The target was the YdhG-like domain-containing protein from Nonomuraea.

Target sequence: MEDQAAALLATCSPEICTLAGAARNFLRRLLPDAQEEVDEPARLIAYTYQPGTYKGLIVAIALHQAHINLMFARGADLLTQDPTALLEGTGKKARHVKISTESRLSDPDLAALVSAASVLTASR

Starting minibinder: MKIRSYEDVRRAIDEVGLSPEEIVKDIEDQKIPEYKAVVEWKKFLLDAGEYKYAIASVEGFFRR

Predicted structure:
Amino acid sequence: MEDQAAALLATCSPEICTLAGAARNFLRRLLPDAQEEVDEPARLIAYTYQPGTYKGLIVAIALHQAHINLMFARGADLLTQDPTALLEGTGKKARHVKISTESRLSDPDLAALVSAASVLTASR
Amino acid sequence: MKIRSYEDVRRAIDEVGLSPEEIVKDIEDQKIPEYKAVVEWKKFLLDAGEYKYAIASVEGFFRR
């Protein structure tokens, strides 16, 4: 019933709350058909086509003390669509984009990655 | 070990000294259908290098 994402964000510093709130608005705008799933113990706000599954996971906001990460479950499959090398990480599939300022959310390359992740996840 | 409760997770960490990977593998190896989604979700967190959060998520699952 309540807005679980807002509740989780309220536990953050003002700076992270503002930054993650902006990221939430960004993702909801790009992914209007995705469901938002909060994992409070993991401090994640996930966007998924199939809640409770890895298969449906598109992207998640991971809350850290001084930044957030946009985590892409299939980030390794998106590397050919990441010409400015925004994706970081050494996982088998998972990659992330570190976001320390709101201006990163205005990068059209980031928006393109999110859209590509949506298409990739929907085709599975 | 057969991790099936919050207390089992705490014992695995505090008494046995299992790593996050070992905990998730223990749960996976039990092949309990109800735990399948939990295993897949935590494997994502482990793949992403978020070990602390993966364990916190497992603990939260069992406290429900």

All structures and binding effects described here were computed, not measured.

## Step 1: D47E

With D47E, the binder's engagement with the target was predicted to be impaired. The swap, in the binder's helix 3, kept the negative charge but lengthened the side chain by one methylene. Neither design could be placed reliably on the target, so no contact explained the loss. The starting design remained the current lead.

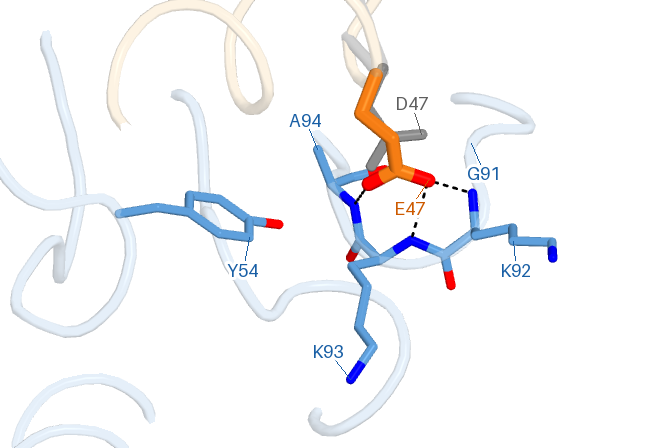
D47E, with the old side chain in gray, the new one in orange, and target residues Tyr54, Gly91, Lys92, Lys93 and Ala94 in blue. Dashes in these pictures mark polar contacts in a single prediction; the discussion ignores those that don't recur across predictions.

## Step 2: D47K

Predicted binding went down with D47K. A long, positive side chain replaced the short acid, and the binder's placement stayed uncertain. Since keeping and reversing the charge both cost something, aspartate's particular shape may have mattered. Asp47 stayed.

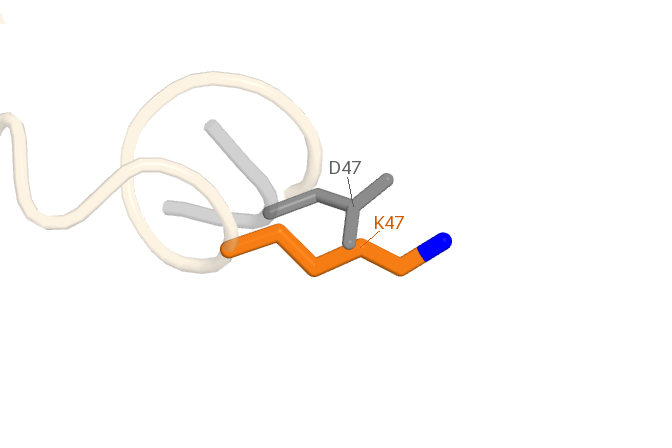
D47K, with the old binder laid onto the new pose and no target residue near enough to draw.

## Step 3: F44E

The computed consequence of F44E for complex formation was a loss. Helix 3 gave up an aromatic ring for a carboxylate, which is costly to bury. That was a possible cause, though there was no dependable structure to check it against. The swap was dropped.

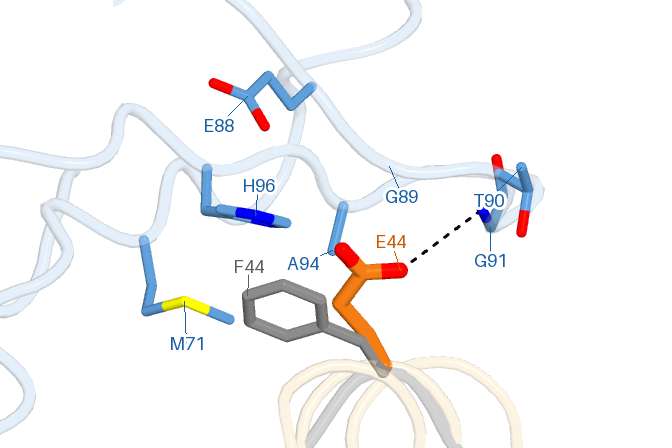
F44E, with the old binder laid onto the new pose, near target residues including Met71, Gly91, Ala94 and His96.

## Step 4: W41R

Carrying W41R, the binder was predicted to attach about as firmly as the current lead. Trading a broad indole for a flexible, positive side chain in helix 3 left the binding arrangement unresolved. The current lead kept Trp41.

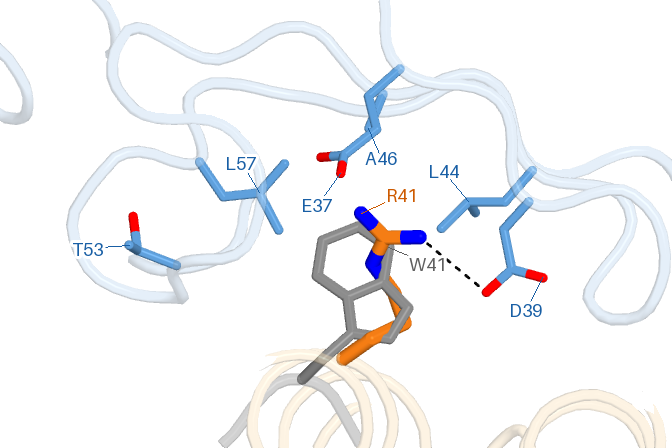
W41R beside target residues Glu37, Asp39, Leu44, Ala46, Thr53 and Leu57.

## Step 5: A56Q

For the A56Q variant, binding was expected to be on par with the current lead's. This variant could be placed on the target: Gln56, in helix 4, lay against the target's Pro41 and hydrogen-bonded to its backbone. Those contacts brought no clear advantage, and the swap was not kept.

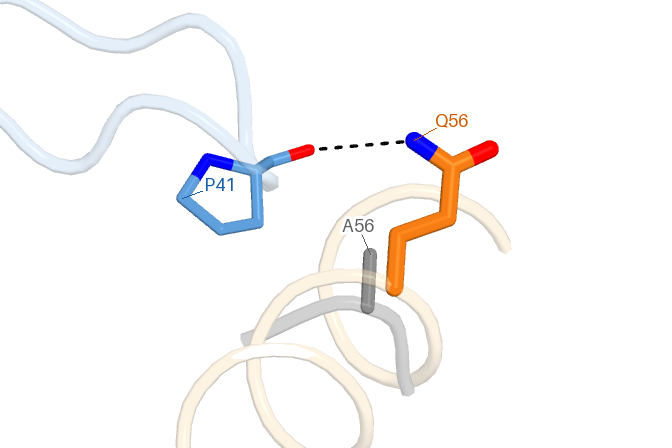
A56Q beside the target's Pro41.

## Step 6: A56M

For the binder carrying A56M, modelled association was level with that of the current lead. Methionine offered a longer nonpolar side chain, but the complex was poorly defined. With alanine, glutamine and methionine faring alike, the position seemed tolerant in this background. Ala56 stayed.

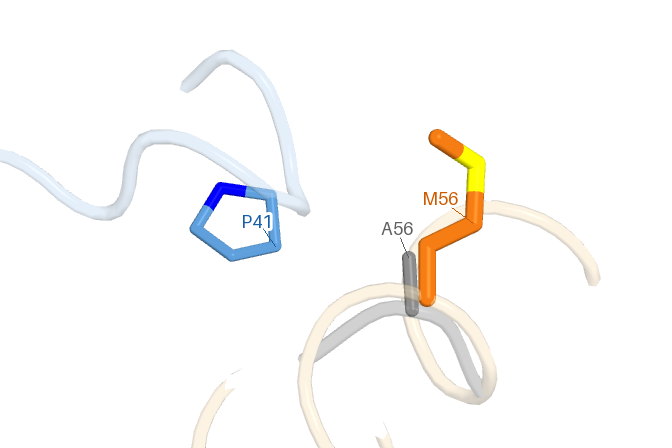
A56M with the target's Pro41.

## Step 7: F44S

Taking on F44S was predicted to impair engagement, and the swap was set aside. No trustworthy contacts were available. Still, a small neutral residue had now lost ground here just as a charged one had, suggesting that the shared cost was removal of the binder's hydrophobic ring.

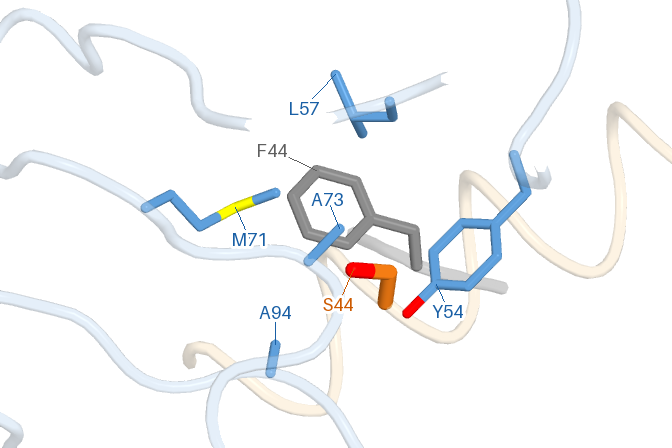
F44S among target residues Tyr54, Leu57, Met71, Ala73 and Ala94.

## Step 8: A48W

With A48W, computed binding fell. A methyl group in helix 3 became a bulky indole, which may have been hard to accommodate, although the models were too uncertain to show a clash. The current lead kept Ala48.

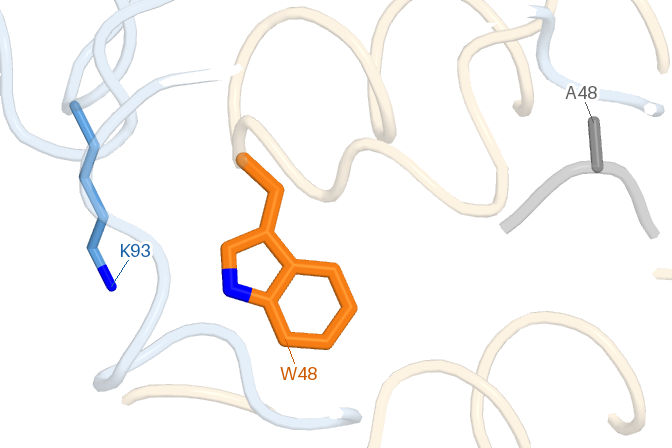
A48W near the target's Lys93, with the old binder laid onto the new pose.

## Step 9: L45E

L45E brought a predicted loss in complex formation. It put a charge in place of another hydrophobic side chain on helix 3. This could have harmed either the interface or the binder's own packing, and the unsettled complex could not distinguish the two. Leu45 was retained.

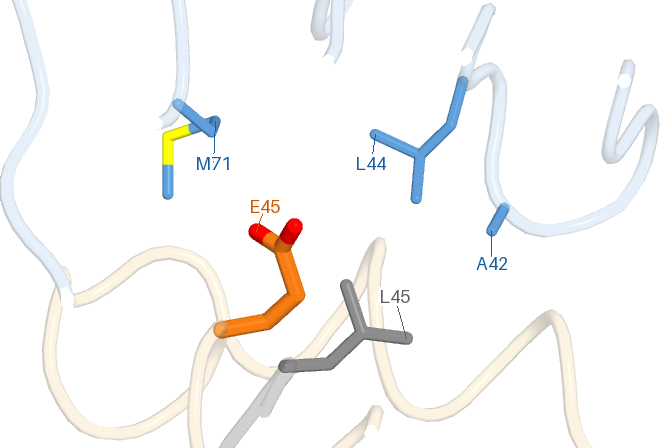
L45E near target residues Ala42, Leu44 and Met71.

## Step 10: Y53A

Carrying Y53A, the binder was predicted to attach more firmly, and this variant became the current lead. Removing the phenol ring from helix 4 turned an uncertain complex into a well-defined one, with Ala53 resting against the target's Ala42. A reasonable inference was that tyrosine had been too large to let the helix settle there.

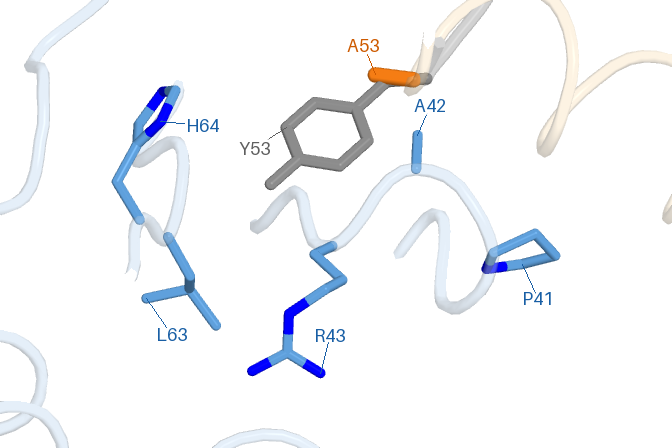
Y53A with target residues Pro41, Ala42, Arg43, Leu63 and His64.

## Step 11: K42M

For the K42M variant, binding was expected to be far stronger than the current lead's. Lys42, in helix 3, had only grazed the target's Asp39, and Met42 made no lasting contact with the target. The binder's Trp41 also lost its packing against the target's Ala46.

The contacts therefore did not explain the gain. Methionine may have stabilized the helix or improved packing within the binder. The current lead now carried Y53A/K42M.

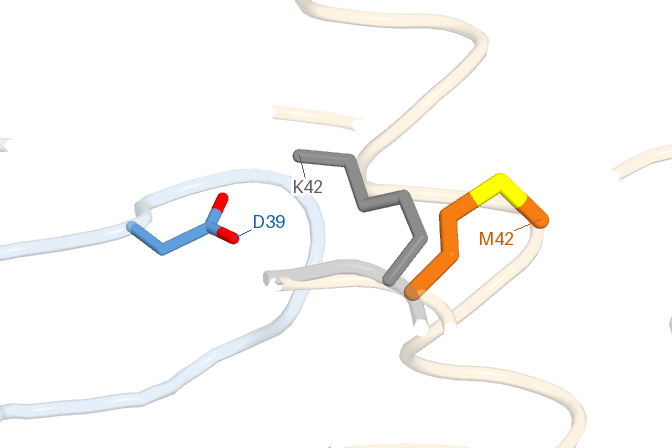
K42M and the target's Asp39.

## Step 12: D47E

With D47E on this new background, modelled association was strongly disfavored relative to the current lead. Asp47 had nestled against Gly91, Lys92 and Ala94 in a target loop, hydrogen-bonding to the backbone of Lys92, Lys93 and Ala94. Glu47 lost the bond to Lys92 and the packing against Gly91 and Ala94.

Consecutive backbone NH groups can cradle a carboxylate, but only at the proper distance, and the extra methylene probably spoiled that fit. Asp47 stayed.

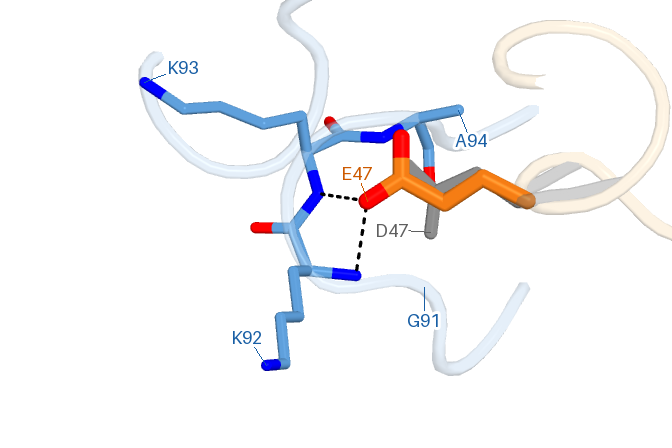
D47E at target residues Gly91, Lys92, Lys93 and Ala94.

## Step 13: A53W

Taking on A53W was predicted to impair engagement severely. Where alanine had touched only the target's Ala42, tryptophan also reached its Ala62, Leu63 and His64. However, Glu50, in a binder loop, lost its hydrogen bond to the target's Asn69 and its contact with the target's Met71.

The large ring apparently made room for itself at a neighbor's expense, consistent with the earlier benefit of removing tyrosine. The swap was rejected.

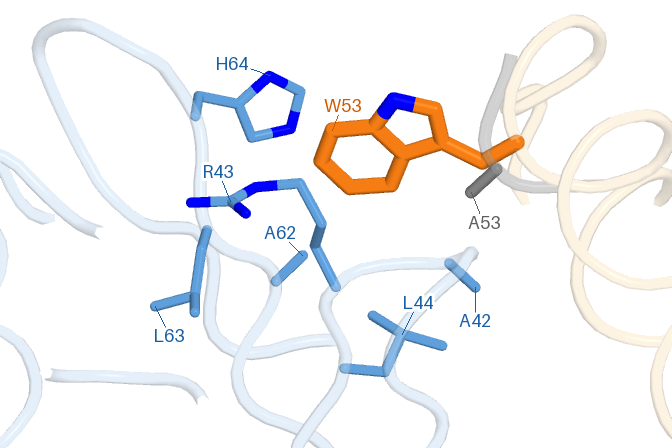
A53W among target residues Ala42, Arg43, Leu44, Ala62, Leu63 and His64.

## Step 14: S57N

Predicted binding dropped with S57N. Ser57, in helix 4, had hydrogen-bonded to Asp39 on a target strand, whereas asparagine merely brushed the target's Asp39, Pro41 and Ala42. The binder's Leu45 also came away from the target's Leu44. An amide can donate hydrogen bonds too, but it seemingly did not fit where the small hydroxyl had. Ser57 was kept.

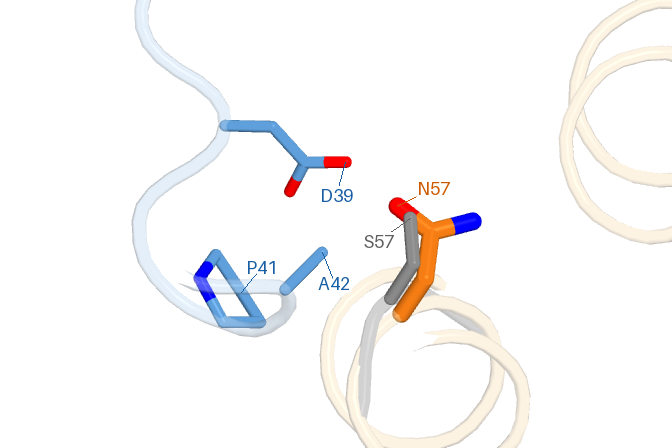
S57N beside target residues Asp39, Pro41 and Ala42.

## Step 15: S57D

The computed effect of S57D on complex formation was a loss. The hydrogen bond to the target's Asp39 gave way to neighboring negative charges, which presumably repelled each other. The binder's Trp41 gained contact with the target's Tyr54, but both Trp41 and Leu45 parted from the target's Leu44. The current lead was unchanged.

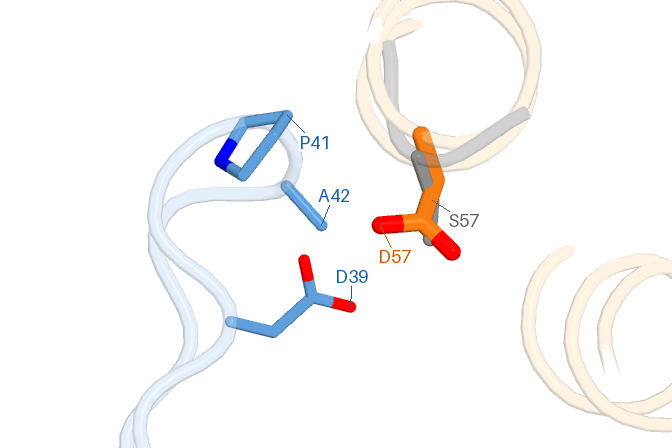
S57D beside target residues Asp39, Pro41 and Ala42.

## Step 16: W41R

Carrying W41R on top of Y53A/K42M, the binder was predicted to attach more firmly, and it became the current lead. Trp41 had hydrogen-bonded to the target's Asp39 and leaned on its Leu44 and Leu57. Arg41 gave up Leu57, kept Leu44, and formed salt bridges with the target's Glu37 and Asp39, an acidic pair well suited to a guanidinium group.

Other contacts along helix 3 changed too. The binder's Ala37 met the target's Gly52, its Glu40 bonded to the backbone of the target's Tyr54, and its Phe44 exchanged Tyr54 for the target's Ala60. The same swap had been neutral in step 4, perhaps because salt bridges could help only once the binder was well seated.

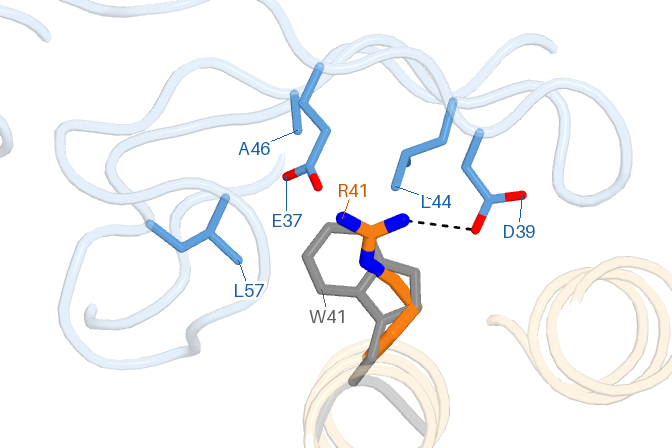
W41R with target residues Glu37, Asp39, Leu44, Ala46 and Leu57.

## Step 17: A53V

For the binder carrying A53V, modelled association was disfavored relative to the current lead. Valine still touched the target's Ala42, but contacts shifted elsewhere. The binder's Glu40 gained the target's Thr53, and the binder's Lys43 and Phe44 gained the target's Tyr54. Meanwhile, binder residues Arg41, Phe44 and Asp47 lost packing against target residues Leu44, Ala60 and Ala94, respectively.

Even modest added bulk on helix 4 apparently disturbed the seating of helix 3, and Ala53 stayed.

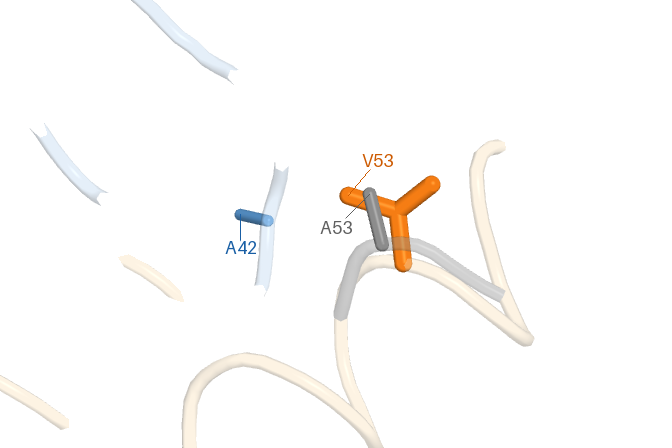
A53V beside the target's Ala42.

## What the target wanted

The best design overall carried W41R/K42M/Y53A. It had a confidently modelled interface and was predicted to bind far better than the start.

Final sequence: MKIRSYEDVRRAIDEVGLSPEEIVKDIEDQKIPEYKAVVERMKFLLDAGEYKAAIASVEGFFRR

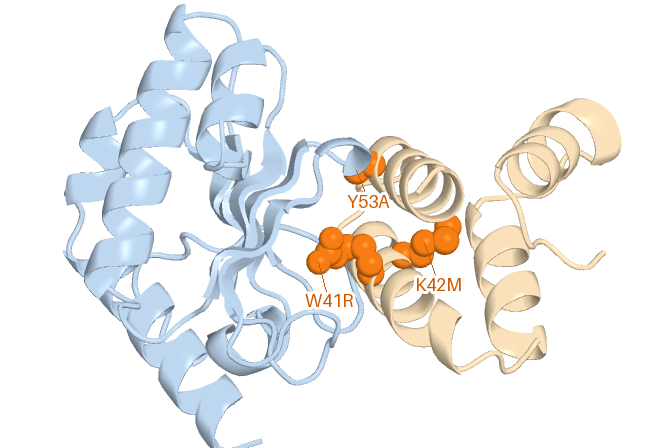
The whole final complex, with the target in pale blue, the binder in pale orange, and side chains that differ from the start as orange spheres.

The predictions favored an interface carried mainly by the binder's helix 3. Position 41 suited arginine, facing the target's Glu37 and Asp39, once the other two swaps were present. Positions 44 and 45 suited hydrophobic side chains: phenylalanine against the target's Leu57, Ala60, Met71 and Ala73, and leucine against its Leu44. Position 47 called for aspartate's short reach to the backbone of the target's Lys92, Lys93 and Ala94.

Beyond that helix, the binder's Glu50 hydrogen-bonded to the target's His64 and Asn69, though it was never varied. On helix 4, the predictions preferred alanine at 53 against the target's Ala42 and serine's hydroxyl at 57 for the target's Asp39. They also strongly favored methionine over lysine at binder position 42, despite its lack of a stable target contact.

The binder changes to avoid, by these predictions, were extra bulk at 53, a longer side chain at 47, and an amide or acid at 57. Polar replacements at 44 or 45, lysine at 47 and tryptophan at 48 were also disfavored, though they were tested only in the poorly placed starting design.